Student: The target is the bacterial ribonuclease VapC, with this sequence: MISLDACILIYALEDRGEAGDRVRQALARTDDRIAVSPLVLHECLIKPLRDGDLETRSRLLSAYARMVHLELDETVFLHAAELRARHGLKTPDALHLAAAQLSGCREFWTNDARLVTASRGLAVDVVSA

The starting minibinder has this sequence: MSEPEKMQVELRKVLKGLVERFMRARREGDAEEAEYVFNRLMLLSDVAVAGDPEAEEILRPYVEEARRGHAEDQANQ

Predicted complex (target, then binder):
């Protein structure tokens, strides 16, 4: 199972450039199920909701419905707090990484070098490669 | 061919292969495989149009055939 950072989902669905193409190619090459937490949907929906962009909202909800949903329970929040204390991560980043780790994801896709370093090999930068 | 063009061609080939895999799973009565492949097919179809505007037109008959088959299977459940 592979988990996505919010920016990775945005690249896949909206970026017309090479970064988006790399993410889409990575998605095409894996047979793993794709997983996201509800926090990823939350982060991705703010701008479309503010802008009244019904098309982007519909595409995000459709993509989200086809993925595995990672639960953000108390255990995830406690683990994320340890990650923040140890690595200086922002709360959303720490929650995404903690959810991926605790759910047994094989990889966590991001474009953030700090998450790659903090994850000890779980986080993969699929954008810059 | 540029690297972006090679990536787009690869994604189109994967999508066509997923349609065939989906139809095969349906014929063999493998509902779990069919649902997995359908979800992957729909996700990759949505992402393909973001990077390759022509992909929607090329893939539409294949994706629509898969959607009809999936809808039939859901109605029979």
């Amino acid at each position: 199972m592979i988990s996505l950072d919010a920016c990775i989902l945005i690249y896949a669905l909206e970026d017309r450039g090479e970064a988006g193409d790399r993410v889409r190619q990575a998605l095409a090459r894996t047979d793993d199920r794709i997983a996201v937490s509800p926090l990823v949907l939350h982060e991705c929906l703010i701008k479309p909701l503010r802008d009244g962009d019904l098309e982007t909202r519909s595409r995000l909800l459709s993509a989200y419905a086809r993925m595995v949903h990672l639960e953000l329970d108390e255990t995830v929040f406690l683990h994320a707090a340890e990650l923040r204390a140890r690595h200086g991560l922002k709360t959303p980043d720490a929650l995404h990484l903690a959810a991926a780790q605790l759910s047994g994801c094989r990889e966590f896709w991001t474009n953030d070098a700090r998450l790659v370093t903090a994850s000890r090999g779980l986080a993969v930068d699929v954008v810059s490669a | 061919m540029s690297e972006p063009e090679k990536m787009q061609v690869e994604l189109r080939k994967v999508l066509k292969g997923l349609v065939e895999r989906f139809m095969r799973a349906r014929r063999e009565g493998d509902a779990e495989e069919a649902e997995y492949v359908f979800n992957r097919l729909m996700l990759l179809s949505d992402v393909a149009v973001a990077g390759d505007p022509e992909a929607e037109e090329i893939l539409r008959p294949y994706v629509e055939e898969a959607r009809r088959g999936h809808a039939e299977d859901q109605a029979n459940q």

Tutor: Every structure and every effect on binding discussed here comes from computed models of the complex, not from measurement.

Student: Does M42R, in the binder's second helix, do anything to binding at all?

Tutor: Yes, it is predicted to weaken it greatly. Met42 rests against the target's Arg66, and with arginine in its place the binder has no reliable placement on the target. Putting one positive charge beside another is a likely cause. The template, meaning the best design so far, remains the starting sequence.

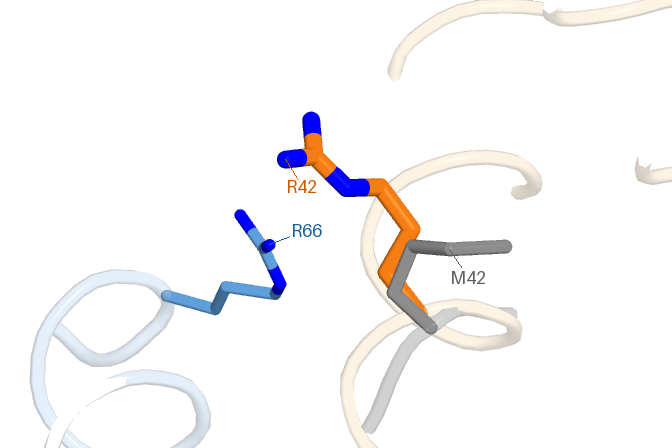
M42R beside the target's Arg66, with the old side chain gray, the new one orange and target residues blue. Only one of the repeated predictions is pictured each time, with dashes for its possible hydrogen bonds; a bond that most other predictions lack is treated as absent in the text.

Student: Will the target be bound less tightly after A50E, further along that helix?

Tutor: Yes, less tightly, according to the prediction. Ala50 touches the target's Leu13. Glutamate gives up that contact, and its backbone makes a hydrogen bond to the target's Arg59. The new bond apparently doesn't make up for replacing a small nonpolar group with a charged one.

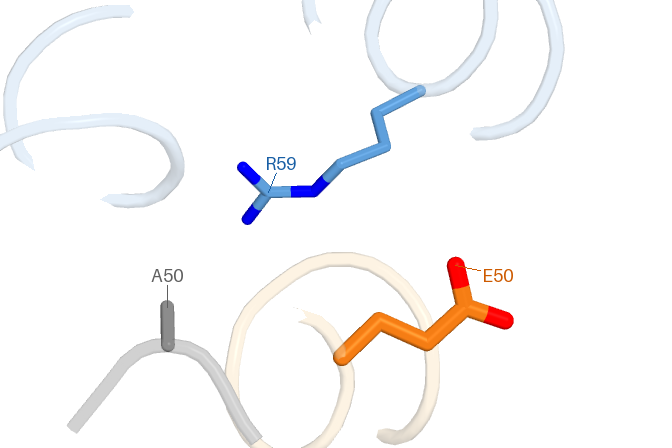
A50E and the target's Arg59, with the old binder laid onto the new pose.

Student: Does G51W, at the next position, leave binding unchanged?

Tutor: No, predicted binding goes down. Gly51 only grazes the target's Asp21 and Arg24, whereas tryptophan lies against Arg24. An added contact needn't be a gain, and this end of the second helix may have little room for a large ring.

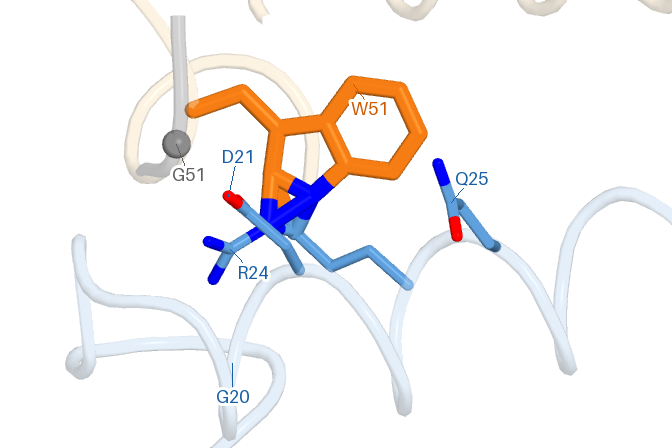
G51W with the target's Gly20, Asp21, Arg24 and Gln25.

Student: Tell me whether L43S, in the second helix, leaves the design binding better or worse than the template.

Tutor: Far worse, by prediction. Leu43 sits in a nonpolar patch formed by the target's Ile34, Ala63 and Met67. With serine, no dependable arrangement of the complex emerges. A short polar side chain probably can't cover that patch, which suggests the leucine is an anchor.

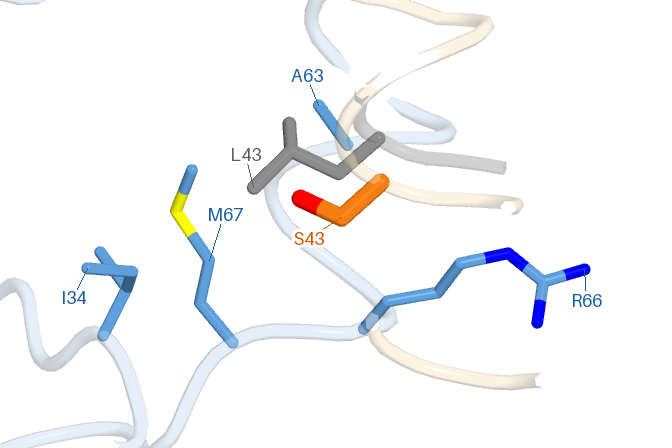
L43S with the target's Ile34, Ala63, Arg66 and Met67.

Student: Would R21K, in the first helix, make the design bind any differently from the template?

Tutor: No, essentially no differently in the model. Arg21 forms a salt bridge with the target's Asp31, while lysine finds no lasting partner. Elsewhere, the binder's Pro53 meets the target's Arg16, and the binder's Val47 leaves the target's Leu13. This salt bridge looks dispensable, though the template keeps its arginine.

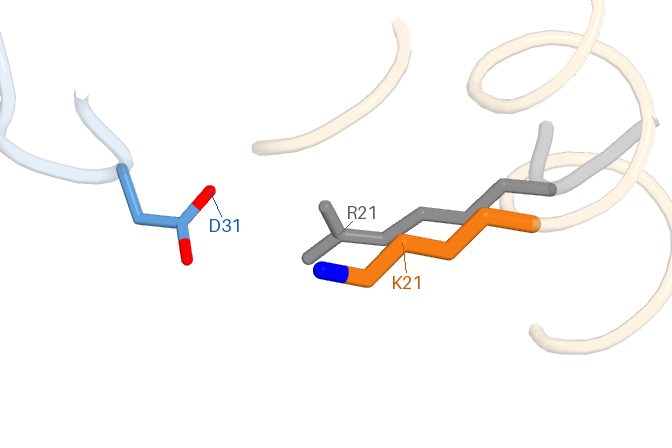
R21K with the target's Asp31.

Student: Back at the end of the second helix, does G51H do anything to binding?

Tutor: Yes, it weakens the computed binding. Unlike glycine, histidine presses against the target's Leu13, Glu14 and Arg24, and it hydrogen-bonds to the Leu13 backbone. However, the binder's Ala50 loses its own contact with Leu13. As with tryptophan, the extra bulk may disturb how this end of the helix settles.

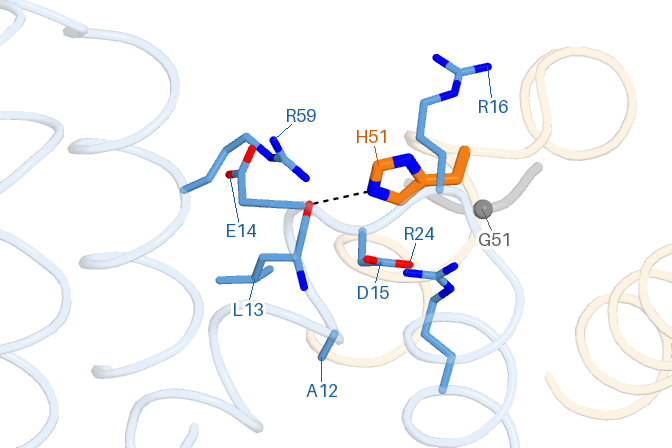
G51H among target residues including Leu13, Glu14 and Arg24.

Student: Will the target be held less tightly after the neighbouring swap A50D?

Tutor: Yes, a looser hold is predicted. Like glutamate, aspartate trades the contact with the target's Leu13 for a hydrogen bond from its own backbone to the target's Arg59. The target's Arg24 also changes binder partners, from Val47 to Ala48. Both acids do worse, so a small nonpolar residue seems to suit the spot beside Leu13.

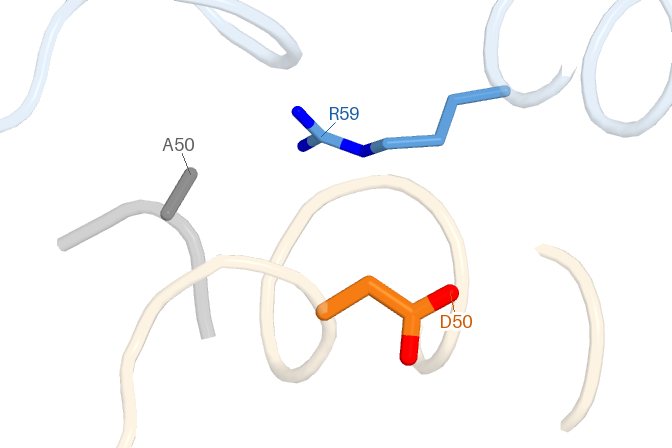
A50D and the target's Arg59, with the old binder superimposed on the new pose.

Student: Does K13E, in the first helix, leave binding unchanged?

Tutor: No, predicted binding goes up. Neither Lys13 nor Glu13 keeps up any contact with the target, although the binder's Val47 shifts from the target's Ala12 and Leu13 to its Leu27. The contacts don't clearly explain the gain. Possibly a more negative binder suits this arginine-rich face of the target. The template now carries K13E.

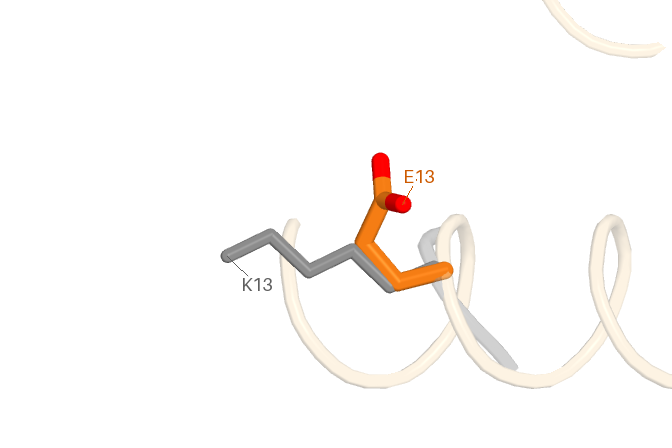
K13E, with no target residue close enough to be drawn.

Student: Tell me whether E10F, also in the first helix, leaves binding better or worse than in this new template.

Tutor: Much worse, the prediction says. Glu10 hydrogen-bonds to the target's Gln25 and forms a salt bridge with its Arg29. Phenylalanine lies against both, and against the target's Ala28, but can make neither polar interaction, which probably accounts for much of the drop. Among other shifts, the binder's Leu11 leaves the target's Arg24, and the binder's Leu43 leaves the target's Met67.

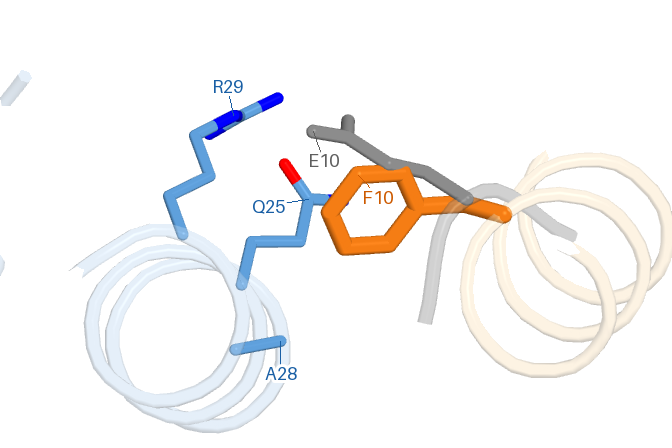
E10F with the target's Gln25, Ala28 and Arg29.

Student: Would L11F, next door, make the design bind any differently?

Tutor: No, modelled binding is about the same. Leucine and phenylalanine both rest on the target's Arg24 and Ala28. The binder's Asp46 gains a hydrogen bond to the backbone of the target's Ala63, and the binder's Val47 moves from the target's Leu27 back to Ala12 and Leu13. Meanwhile the binder's Ala50 parts from Leu13. These changes may cancel out, and the template stays as it is.

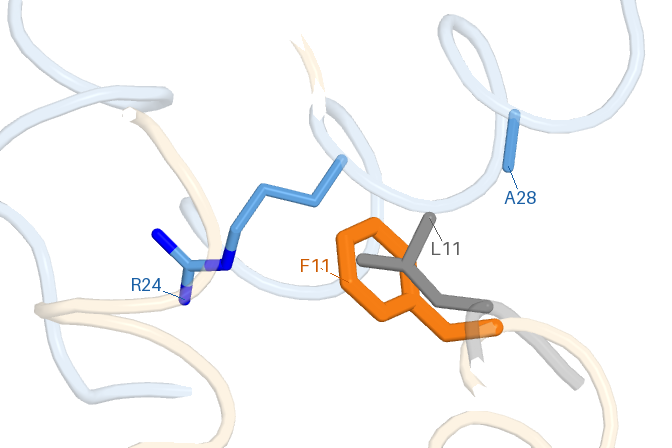
L11F with the target's Arg24 and Ala28.

Student: Does E54A, in the third helix, leave binding where it is?

Tutor: No, it is expected to go up. Neither Glu54 nor Ala54 has a steady partner on the target, and the only contact change is that the binder's Leu43 comes away from the target's Ile34. That doesn't explain the improvement. E54A joins K13E in the template.

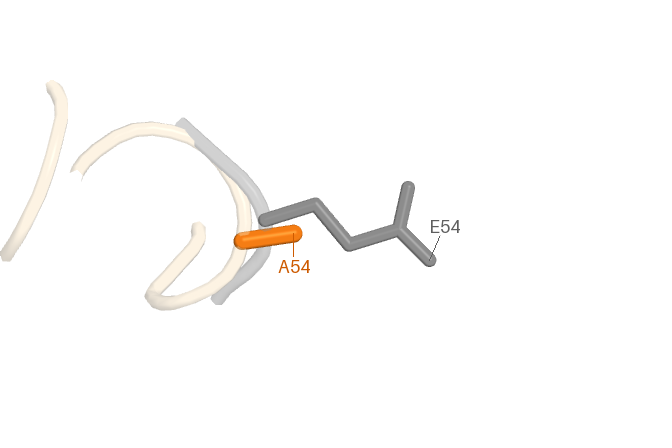
E54A, with no target residue near enough to be shown.

Student: Does Y36I, in the second helix, do anything to binding at all?

Tutor: Yes, it weakens it in the model. Tyr36 hydrogen-bonds to the backbone of the target's Asp31 and leans on its Arg33. Isoleucine does neither, and the binder's Val14 also loses touch with the target's Ala28. A shorter side chain with no polar tip seems poorly matched to this charged target loop.

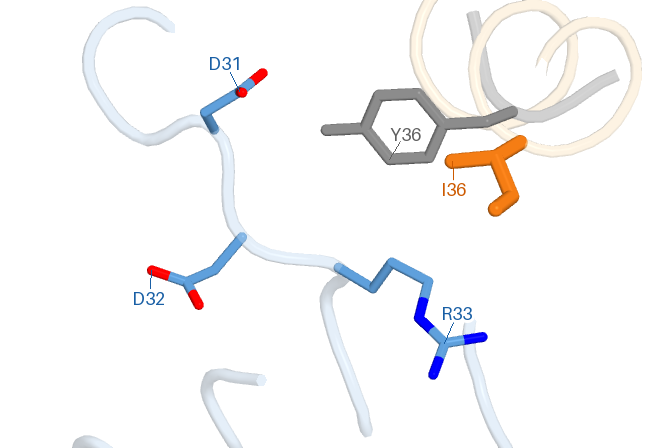
Y36I with the target's Asp31, Asp32 and Arg33.

Student: Will the target be bound less tightly after R40S, one turn further on?

Tutor: Yes, far less tightly, as computed. Arg40 hydrogen-bonds to the backbone of the target's Ala28 and Thr30 and forms a salt bridge with its Asp31. Serine keeps none of this. The binder's Leu11, Val14 and Arg21 also lose their respective contacts with the target's Arg24, Ala28 and Asp31. Backbone carbonyls at the end of a helix are good partners for arginine, so Arg40 probably pins the binder where the target's helix turns into a loop.

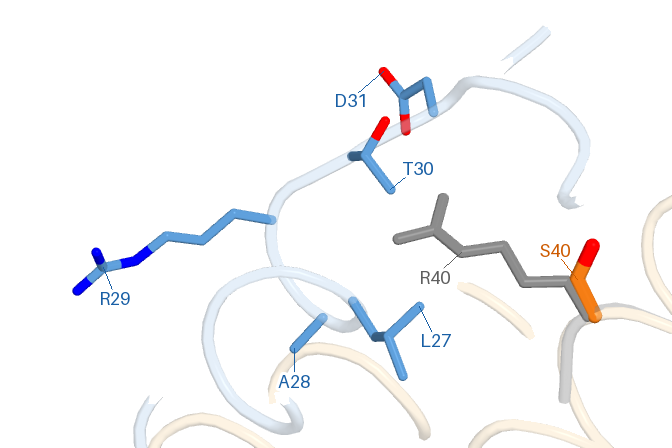
R40S with the target's Leu27, Ala28, Arg29, Thr30 and Asp31.

Student: Does L43E, in the same helix, leave binding unchanged?

Tutor: No, predicted binding falls sharply. In this template Leu43 nestles against the target's Ala63 and Met67, whereas glutamate merely brushes its Ile34, Arg66 and Met67. Some contacts appear elsewhere, but the binder's Leu11 leaves the target's Arg24 and Ala28, and the binder's Arg40 loses its salt bridge. Together with the serine design, this suggests that the patch needs a hydrophobic side chain.

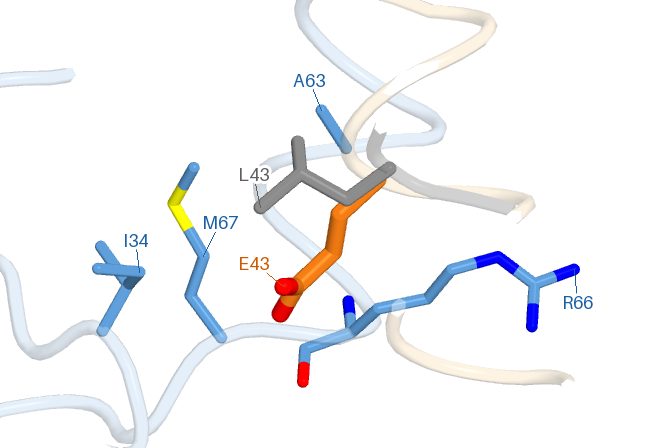
L43E with the target's Ile34, Ala63, Arg66 and Met67.

Student: Tell me whether Y36K leaves the design binding better or worse than the template.

Tutor: Neither; predicted binding looks about equal. Tyrosine's hydrogen bond to the backbone of the target's Asp31 and its contact with Arg33 give way to a salt bridge between lysine and Asp31. Since isoleucine does worse, what seems to matter is some polar link to this loop. The template keeps Tyr36.

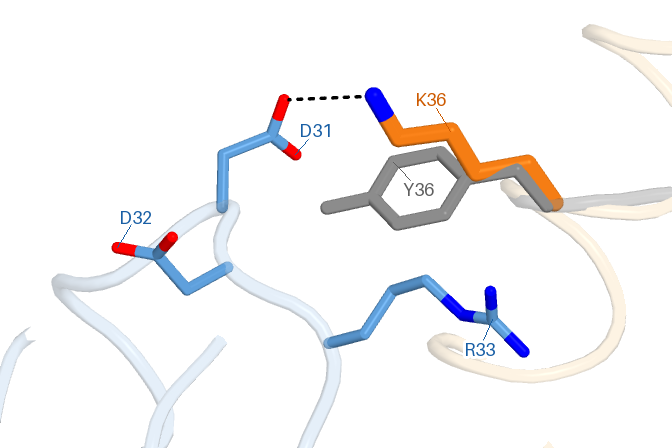
Y36K with the target's Asp31, Asp32 and Arg33.

Student: Would N39R, also in the second helix, make the design bind any differently?

Tutor: No, essentially no difference is predicted. Asn39 hydrogen-bonds to the target's Arg66, while arginine only skims the target's Ala65, Arg66 and Met67. The binder's Leu43 picks up a contact with Arg66, which may offset the lost bond. The swap isn't carried forward.

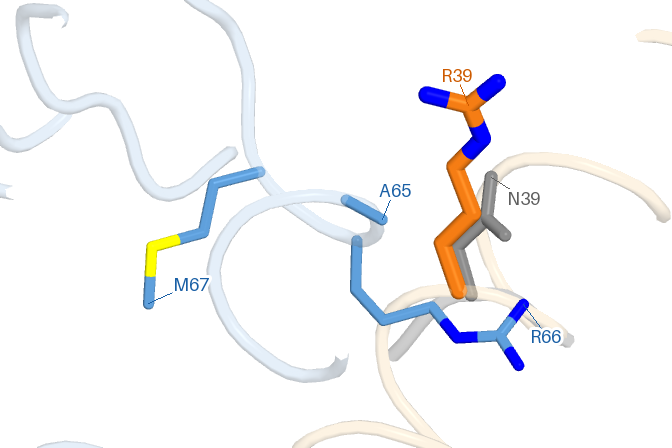
N39R with the target's Ala65, Arg66 and Met67.

Student: Returning to the first helix, does E10Y do anything to binding?

Tutor: Yes, it is predicted to weaken it. Tyrosine lies against the target's Arg29 but lacks glutamate's salt bridge to it and the hydrogen bond to the target's Gln25. The binder's Leu43 gains the target's Arg66, but its Met7 loses the target's Asp21, and its Leu11 loses the target's Arg24 and Ala28. Neither aromatic ring appears to replace what the negative charge supplies.

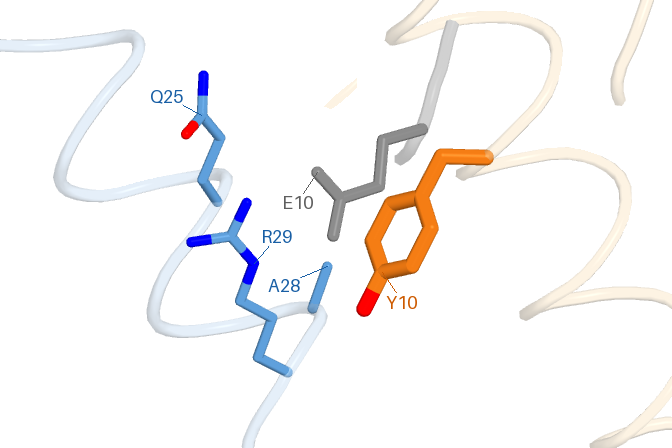
E10Y with the target's Gln25, Ala28 and Arg29.

Student: Will the target be bound less tightly after L11F, this time on the template with both K13E and E54A?

Tutor: No, more tightly, by prediction. Phe11 covers the target's Arg24 and Ala28, just as leucine does. The binder's Leu43 gains the target's Arg66, while its Val14 leaves Ala28 and its Arg40 loses the salt bridge to the target's Asp31. Those contacts offer no clear explanation. The same swap is neutral without E54A, so any advantage of the broader ring seems to depend on the rest of the binder. L11F enters the template.

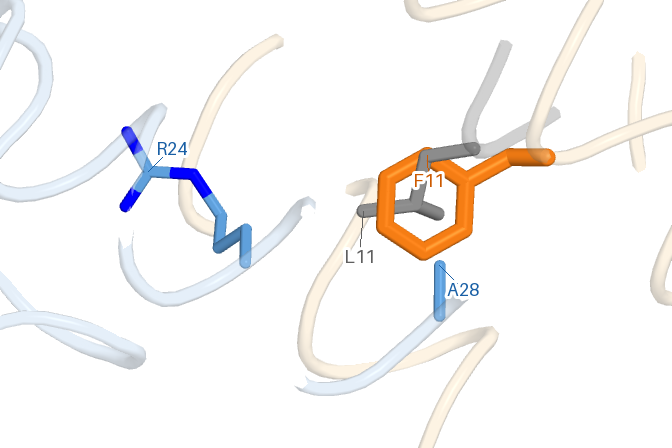
L11F beside the target's Arg24 and Ala28.

Student: Does G51A, at the end of the second helix, leave binding unchanged?

Tutor: No, computed binding goes down. Gly51 makes only glancing contact with the target's Arg16 and Arg24. Alanine settles against Arg24, but the binder's Val47 loses the target's Leu27, and its Pro53 loses Arg16. Even a methyl group carries a cost, so either the fit is very close or the backbone needs a shape that glycine adopts most easily. Gly51 stays.

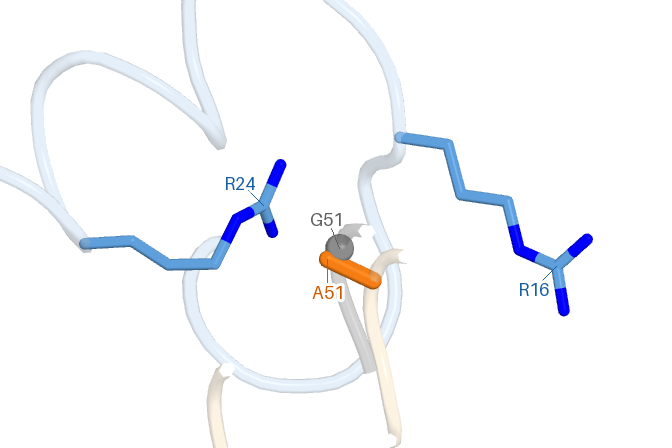
G51A with the target's Arg16 and Arg24.

Student: Which design comes out best overall?

Tutor: The one carrying L11F, K13E and E54A, which is predicted to bind far better than the start, with a confidently modelled interface. Its sequence is: MSEPEKMQVEFREVLKGLVERFMRARREGDAEEAEYVFNRLMLLSDVAVAGDPAAEEILRPYVEEARRGHAEDQANQ

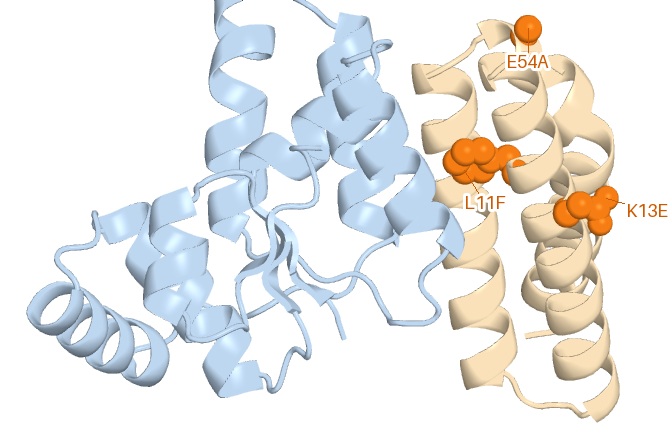
The whole final complex, with the target pale blue, the binder pale orange and the side chains that differ from the start as orange spheres.

Student: So what does this target want from a binder?

Tutor: The predictions favor a hydrophobic centre on the binder's second helix. Leu43 lies on the target's Ala63, Arg66 and Met67, with the binder's Met42 also against Arg66. The binder's Leu44 and Val47 extend that surface over the target's Arg24, Leu27 and Ala28, although no swap tests them. On the first helix, Phe11 covers Arg24 and Ala28, and it beats leucine only in the template that includes E54A.

They also favor polar anchors around that centre: the binder's Glu10 for the target's Gln25 and Arg29, and the binder's Arg40 for the target backbone around Thr30. Binder position 36 does best with a long, polar-tipped side chain, tyrosine or lysine, that reaches the target's Asp31. Binder positions 21 and 39 tolerate the swaps tried, and away from direct contact, Glu13 and Ala54 are preferred.

On the binder, the predictions argue against arginine at 42, polar or acidic residues at 43, serine at 40, isoleucine at 36 and aromatic rings at 10. They favor keeping the end of the second helix small, with alanine instead of an acid at 50 and glycine at 51, even where a larger residue would touch more of the target.